Redesigning a two-helix minibinder against an SCP2 domain-containing protein, round by round

The target here is an SCP2 domain-containing protein from Gammaproteobacteria, and the sequence shown may be just one domain of it. SCP2 domains are best known for binding lipids. Every structure and every outcome below was computed, and nothing was measured at the bench.

Target sequence: MHGLFPYCNLTLAPDRQGFLMKFALVLLVLGWRLRWLAWRNTGFQKQLENRNVVMQWRTFAGKPARSFHFMPGKVVSKAGIHGKPTVTLNFKDAGYAFRTLQEAGKNQMAFMEGMQAGNIKIEGDPGQLMWFMTLMKFIMPGGKK

The binder is a 65-residue minibinder that meets the target with two helices.

Starting binder sequence: NEEVRKLAEAAFSPRMSRLVKELKRLIKNGSSDEEIDKAFEMMFKTLFDFAEFLQKLDEEDKKAQ

In the starting model, binder helix 2 does most of the work. Its I36, F40, M43, F44, L47 and F48 lie along a greasy, tryptophan-rich stretch of the target: L25, V26, V29, L30, W32 and W36, with F98 and L101 beside it. Basic target residues are mixed in, and binder acids answer two of them: D33 pairs with R40, and D37 with R33. Further along, binder F50 rests on K22, A51 on F98, and E52 hydrogen-bonds to Q102. Helix 1 adds F12, against K22 and L25. Each round below is compared with the template, meaning the best design so far.

Round 1 makes three substitutions in helix 2: I36Y, L47I and F48A. Swap in all three and the binder ends up a much weaker binder, by prediction, so the template stays as it was. Before the change, I36 sits on W36, L47 on L25, V26 and V29, and F48 on F98, L101, Q102 and M140. The variant gets no pose worth trusting, so its new contacts can't be read. Alanine is far smaller than phenylalanine, so a hole at position 48 is a reasonable suspect, but the three changes can't be separated.

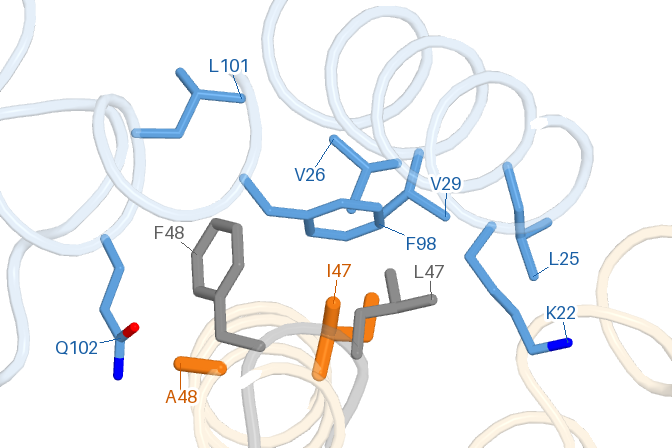
Close-up of L47I and F48A, with the variant laid onto the earlier pose: old side chains gray, new ones orange, and target residues K22, L25, V26, V29, F98, L101 and Q102 blue. Each close-up shows one of several predicted models, with close polar atoms joined by dashes; the text follows the consensus of the predictions, so the two can differ.

Round 2 pairs L47I with Q55E, both in helix 2. Carrying them, the binder is predicted to bind better than the template, and it becomes the new one. I47 keeps L25 and V26 and trades V29 for F98. At 55, the old glutamine only grazes F19, while the new glutamate forms a salt bridge with the target's R99. The added charge pair probably helps, though L47I came along with it.

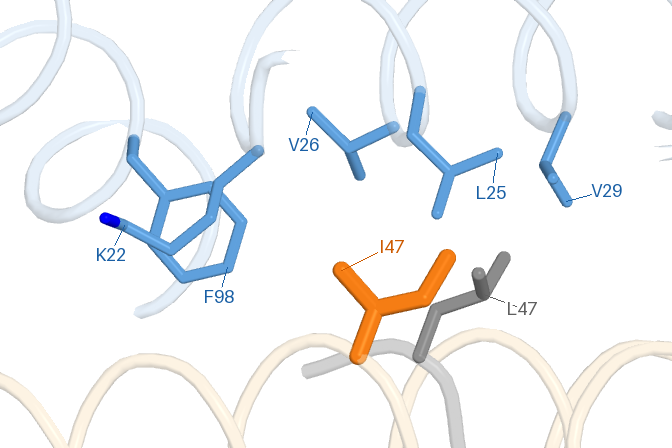
Close-up of L47I, with target residues K22, L25, V26, V29 and F98.

Round 3 tries D33W and F40Q. The predicted affinity of this variant, set against the template, comes out far behind, and the template is kept. In the template, D33 pairs with R40, and F40 is wedged among W32, R33 and W36. The model offers no dependable pose for the variant. The likely trouble is that one substitution removes a negative charge facing an arginine and the other puts a polar side chain among tryptophans; which matters more is unknown.

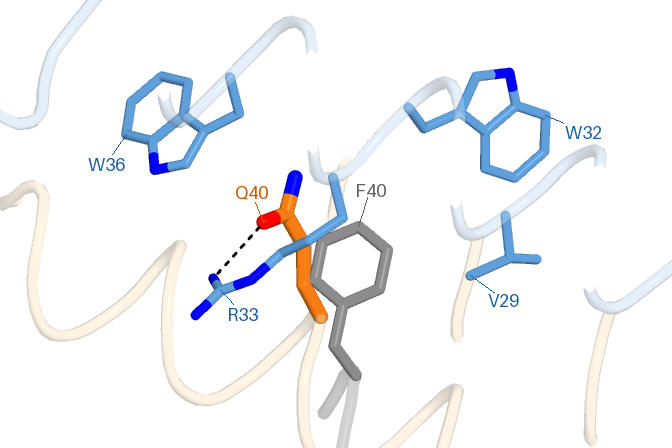
Close-up of F40Q, with target residues V29, W32, R33 and W36.

Round 4 moves partly to helix 1, with F12W and S13R, plus I36S in helix 2. Swap in the three and the result is predicted to be a far weaker binder, so nothing carries forward. F12 had been resting on L25 and I36 on W36, while S13 had no steady partner. Again there is no reliable pose. Serine is small and polar where isoleucine met a tryptophan, which may be part of the problem, but the round can't assign blame.

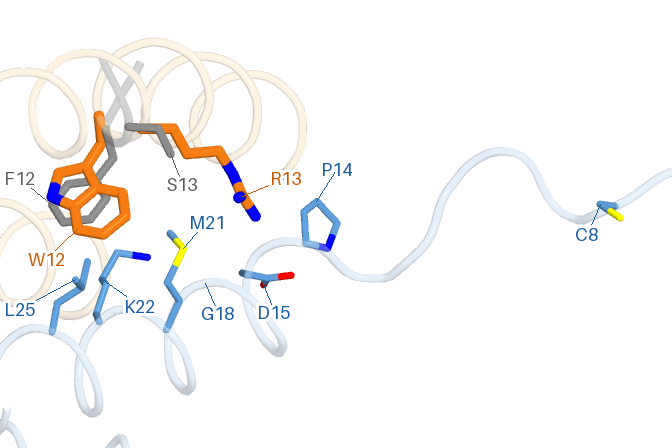
Close-up of F12W and S13R, with target residues C8, P14, D15, G18, M21, K22 and L25.

Round 5 substitutes F44I, F48N and L54A. Carrying these, the binder is expected to bind far worse than the template, which remains in place. F44 had covered V26, V29, L30, R33 and M140; F48 had covered V26, F98, L101, Q102 and M140; L54 merely grazed K22. The variant's placement is too uncertain to interpret. Two large aromatic side chains are lost at once, one of them to a polar asparagine, and that is probably costly on so greasy a surface.

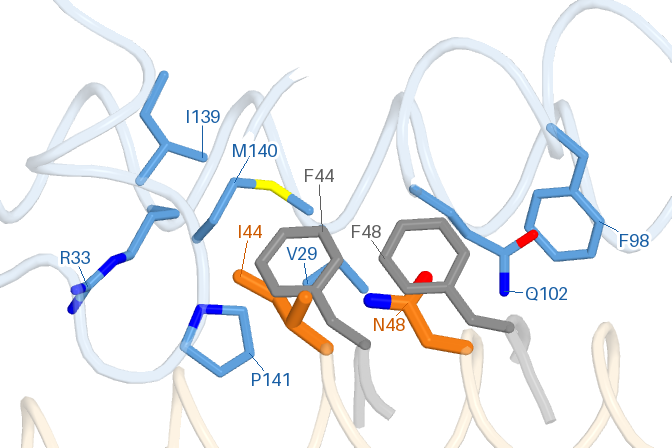
Close-up of F44I and F48N, with target residues V29, R33, F98, Q102, I139, M140 and P141.

Round 6 combines F48Y with E55R. The modelled affinity comes out behind the template's, though not drastically, and the template stands. Y48 holds on to V26, F98 and Q102 but gives up L101 and M140. R55 loses the salt bridge to R99 and finds no steady replacement, while binder K24 picks up the target's C8. An arginine facing an arginine is a plausible cause, since like charges repel, but F48Y may contribute too.

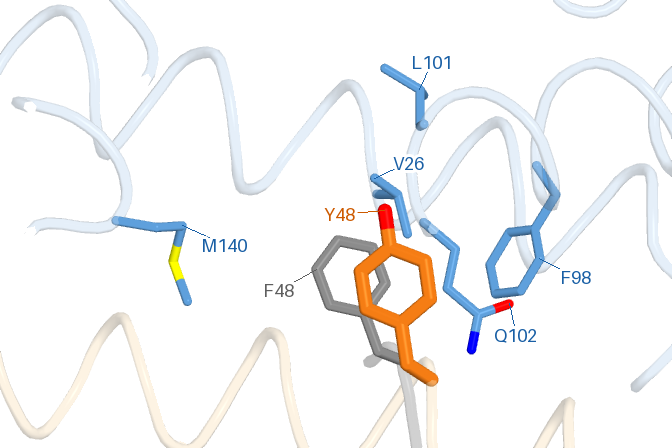
Close-up of F48Y, with target residues V26, F98, L101, Q102 and M140.

Round 7 stays in helix 1 with E9P and S13F. Swap them in and the binder is predicted to be weaker, so the template is unchanged. Position 9 has no steady contact before or after. F13 does gain one, against M21, yet the whole binder settles differently on the target. Proline fits poorly inside a helix, which may explain the loss better than anything at the interface does.

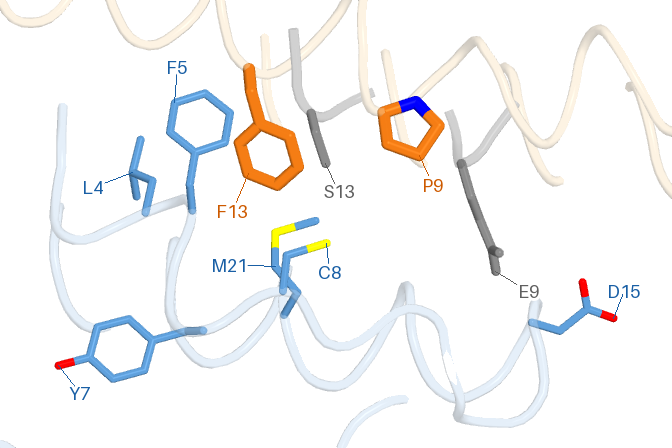
Close-up of S13F and E9P, with target residues L4, F5, Y7, C8, D15 and M21.

Round 8 brings K24L and I27R in helix 1 and F44I in helix 2. Carrying them, the binder is predicted to bind much worse than the template, and all three are dropped. Beforehand, K24 lies against F5, I27 only skims W36, and F44 spans V26, V29, L30, R33 and M140. No trustworthy pose comes back. As in round 5, F44I trades a broad aromatic ring for a smaller side chain, which could be part of the cost, but it has company both times.

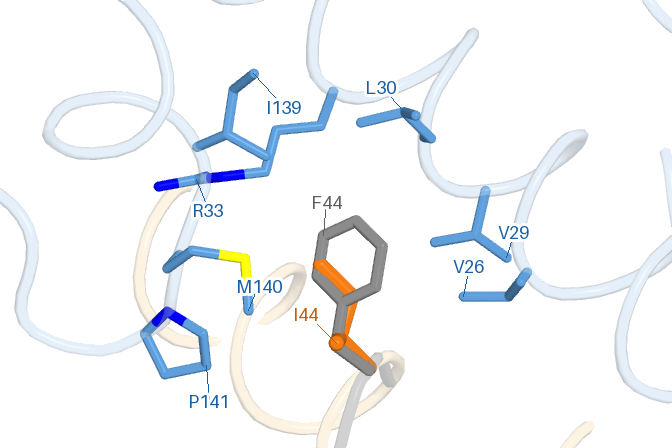
Close-up of F44I, with target residues V26, V29, L30, R33, I139, M140 and P141.

Round 9 tests F12L, F48M and E55P. The computed affinity lands far behind the template's, and the template holds. This time the new contacts are visible: L12 loses L25, M48 keeps only Q102 of its former five neighbors, and P55 no longer reaches R99. The binder shifts as well, and V20 comes off W32. Removing the charge at 55 and putting a proline in the helix is a likely burden, on top of two lost aromatics.

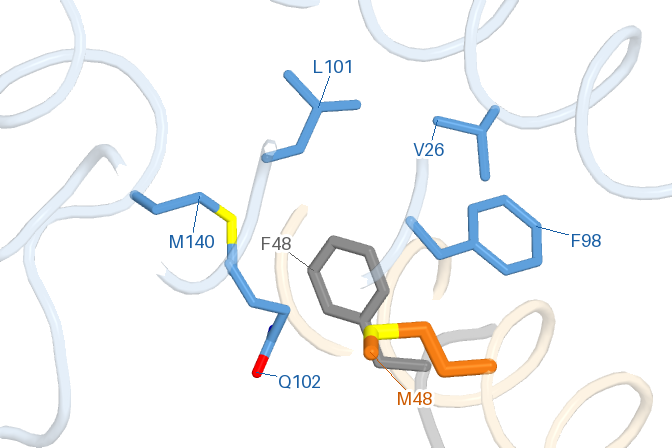
Close-up of F48M, with target residues V26, F98, L101, Q102 and M140.

Round 10 trims three side chains: V20A, I36V and A51G. Swap in this set and the outcome is a stronger predicted binder, which becomes the template. V36 still rests on W36. A20 loses the old contact with W32, and G51 is left just grazing F19 and F98 where A51 had touched K22 and F98. The binder resettles, and L54 now meets F19. On paper more contact is lost than gained, so the contacts don't explain the improvement; the smaller side chains may simply allow a better fit.

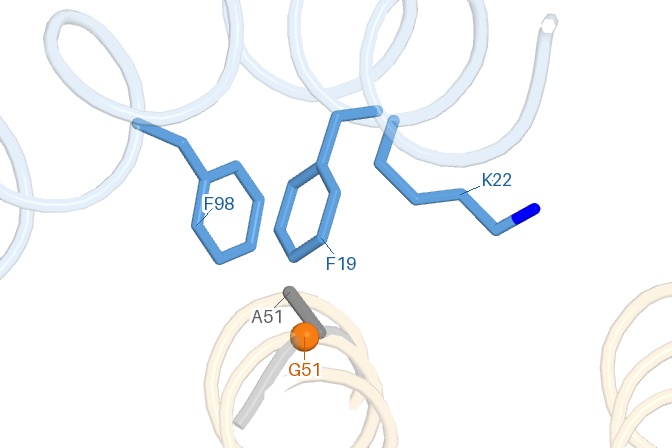
Close-up of A51G, with target residues F19, K22 and F98.

Round 11 tries M43L and K62R. Carrying both, the binder is predicted to bind about like the template, so the template is retained. L43 keeps V29 and adds W32, and position 62 touches nothing steadily either way. The pose moves, with L23, I27 and F40 gaining F5 while L54 loses F19. Methionine and leucine are both greasy and similar in size, which fits the near-tie.

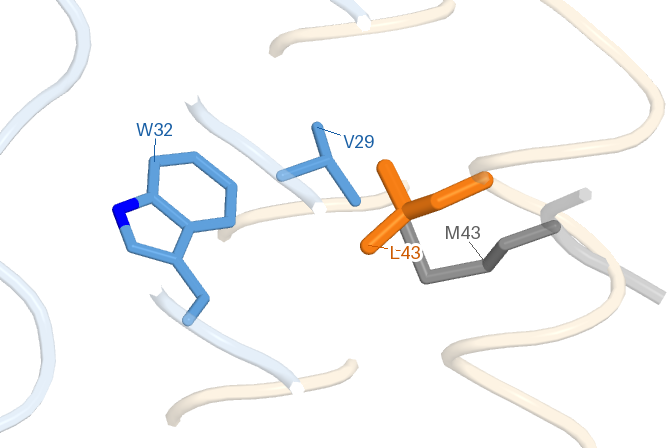
Close-up of M43L, with target residues V29 and W32.

Round 12 combines F40Q, E41A and G51V. The predicted affinity falls far behind the template's, and none of the three is kept. Q40 still touches W32 and W36 and hydrogen-bonds to R33, but it loses V29. A41 sits on P141, and V51 gains K22, V26 and F98. Meanwhile the binder shifts, F12 and M16 leave L25, and D33 leaves R40. Glutamine in a tryptophan-lined spot looks like a poor trade, as it did in round 3, though it was never tried alone.

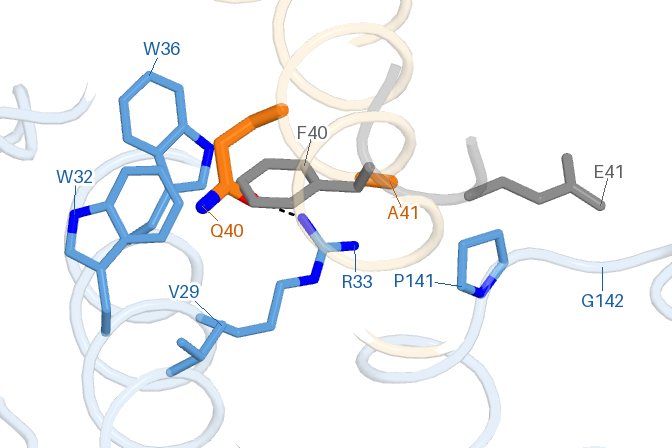
Close-up of F40Q and E41A, with target residues V29, W32, R33, W36, P141 and G142.

Round 13 puts in F48W, F50P and E52K. Swap these in and the binder ends up far weaker, by prediction; the template stays. W48 keeps all of F48's neighbors: V26, F98, L101 and Q102. P50, however, loses K22, K52 loses its light touch on Q102, and L54 comes off F19 as the pose shifts. With position 48 still well covered, a proline in the middle of helix 2 is the more natural suspect.

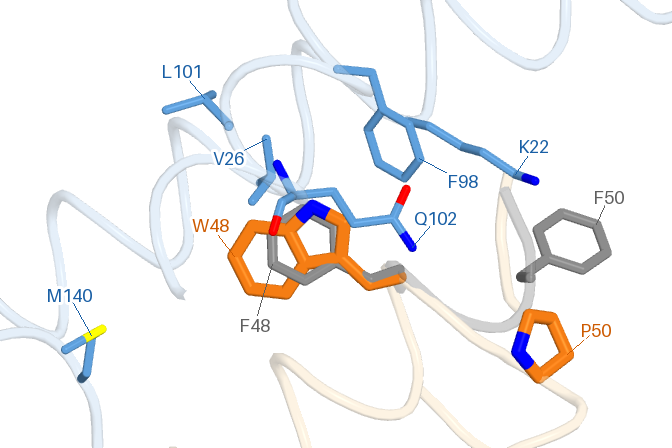
Close-up of F48W and F50P, with target residues K22, V26, F98, L101, Q102 and M140.

Round 14 substitutes I27V, F44Y and L54K. Carrying them, the binder is expected to bind far worse than the template, which is kept. V27 holds W36 and adds F5. Y44 keeps V29 and gains P141 but lets go of V26, L30 and R33. K54 loses F19 and only brushes G18. Tyrosine's added polarity may suit this greasy patch less well than phenylalanine, although the lysine could matter as much.

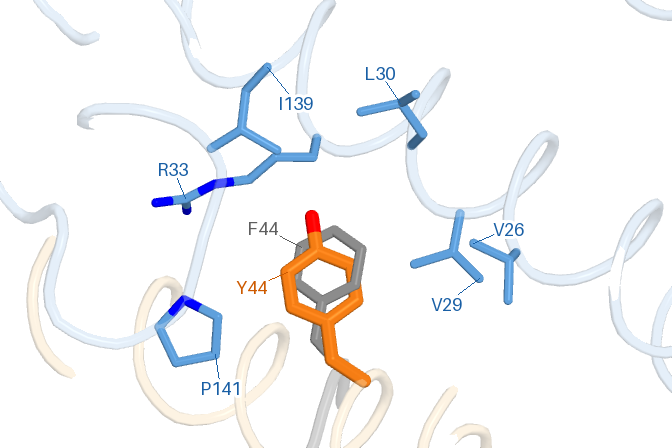
Close-up of F44Y, with target residues V26, V29, L30, R33, I139 and P141.

Round 15 pairs F50D with L54F. The modelled affinity comes out behind the template's, so the template remains. Both positions end up without a steady partner: D50 loses K22, F54 loses F19, and the binder moves. Aspartate is smaller and more polar than phenylalanine, which may be why the contact at 50 disappears, but the shift clouds the reading.

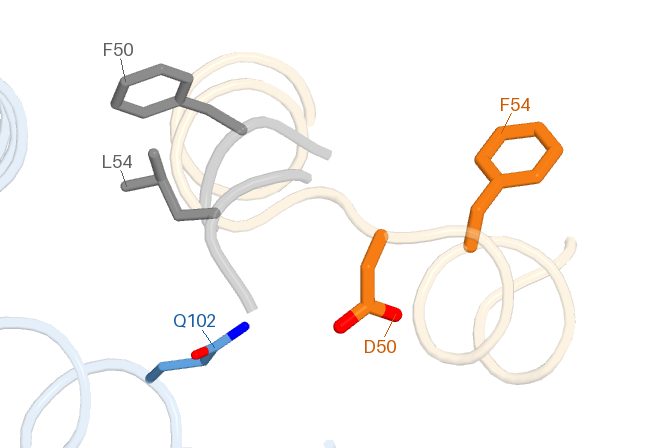
Close-up of L54F and F50D, with the old binder laid onto the new pose and target residue Q102 drawn.

Round 16 places leucine at three positions: D33L, F48L and E52L. Swap them in and the binder is predicted to be much weaker, leaving the template alone. The contact list looks healthy. L48 keeps V26, F98, L101 and Q102, L52 gains F98 and R99, and L33 touches W36 and R40. What is missing is the salt bridge from D33 to R40, and losing that charge is the likeliest cost visible here.

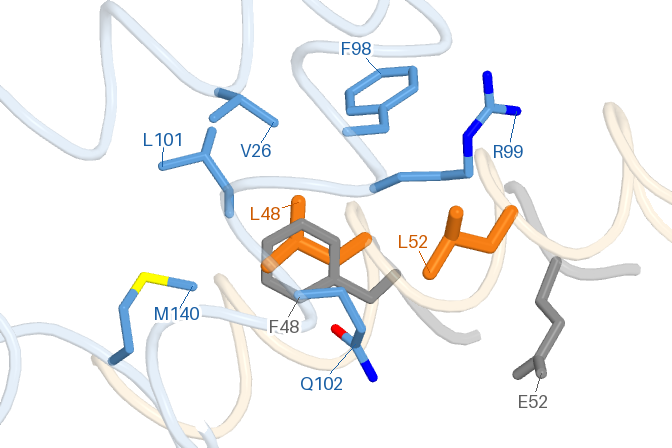
Close-up of F48L and E52L, with target residues V26, F98, R99, L101, Q102 and M140.

Round 17 tests F12Y, F40Y and E41R. Carrying these, the binder is predicted to bind far worse than the template, and they are set aside. Y40 keeps V29, W32, R33 and W36 and even adds a hydrogen bond to the backbone of W32. Y12 keeps L25 but loses K22, R41 still skims P141, and L54 comes off F19. These changes look too small for so large a drop, so the contacts don't really explain it.

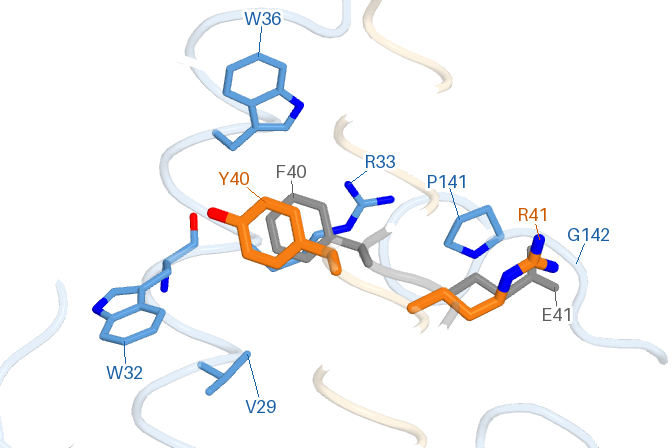
Close-up of F40Y and E41R, with target residues V29, W32, R33, W36, P141 and G142.

Round 18 brings E52D, L54E and K62R. The predicted affinity comes out ahead of the template's, and this variant takes over as the template. D52 forms a salt bridge with R99 and a hydrogen bond to Q102, while E54 gives up F19 for a salt bridge with K22. R62 touches nothing steadily. The pose shifts, L23 and I27 reach F5, and the backbone of G51 hydrogen-bonds to R99. Acids meeting basic target residues are the probable gain, with no way to divide the credit between 52 and 54.

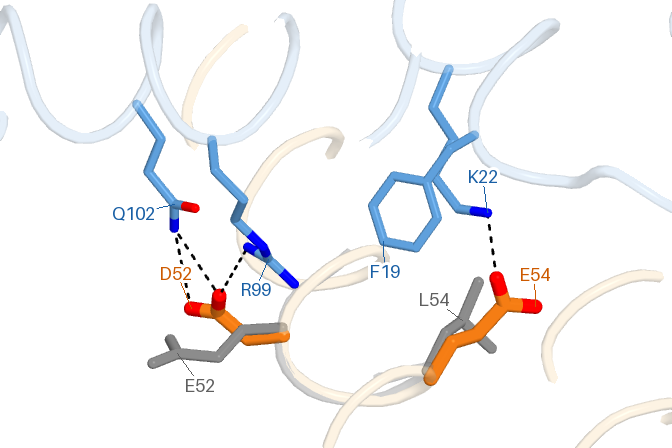
Close-up of E52D and L54E, with target residues F19, K22, R99 and Q102.

Round 19 tries E41K and E55D. Swap them in and the binder is predicted to bind about as well as the template, which therefore stays. K41 now rests on P141. D55 keeps the salt bridge with R99 but lies near the target's D15, a like charge, and L23 and I27 lose F5. Keeping an acid opposite R99 fits with the near-tie.

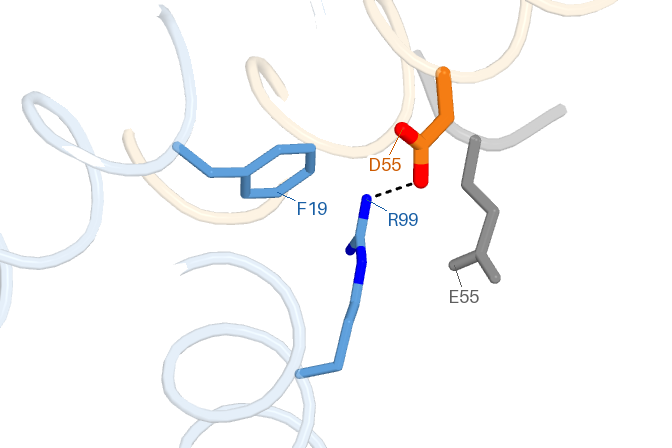
Close-up of E55D, with target residues F19 and R99.

The best design is therefore the one from round 18, predicted to be far better than the start. It carries V20A, I36V, L47I, A51G, E52D, L54E, Q55E and K62R.

Final binder sequence: NEEVRKLAEAAFSPRMSRLAKELKRLIKNGSSDEEVDKAFEMMFKTIFDFGDFEEKLDEEDRKAQ

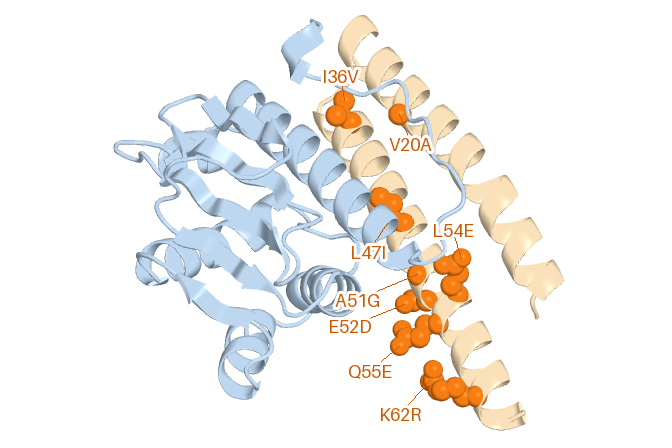
The whole final complex, with the target in pale blue, the binder in pale orange, and the side chains that differ from the start as orange spheres.

So what does this target seem to want? The predictions favor a greasy stripe along helix 2: a compact valine at 36, phenylalanine at 40, 44 and 48, methionine or leucine at 43, and isoleucine at 47. F12 on helix 1 belongs with them, since every replacement tried there came in a much weaker variant. The same is true of 40 and 44, and no replacement at 48 was in a variant that improved. Even so, no round changed one residue alone, so these are patterns rather than proof.

Around that stripe, the predictions favor acids facing the target's basic residues: D33 to R40, D52 and E55 to R99, and E54 to K22. D37 to R33 belongs to the same pattern but was never varied. Aspartate also seems tolerated at 55. F50, resting on K22, looks worth keeping.

As for what to avoid, the predictions speak against glutamine at 40, asparagine or alanine at 48, a positive charge at 52 or 55, and proline within either helix. They also warn against judging by contact count: round 16 kept or gained many contacts and fell far behind, while round 10 lost several and came out ahead.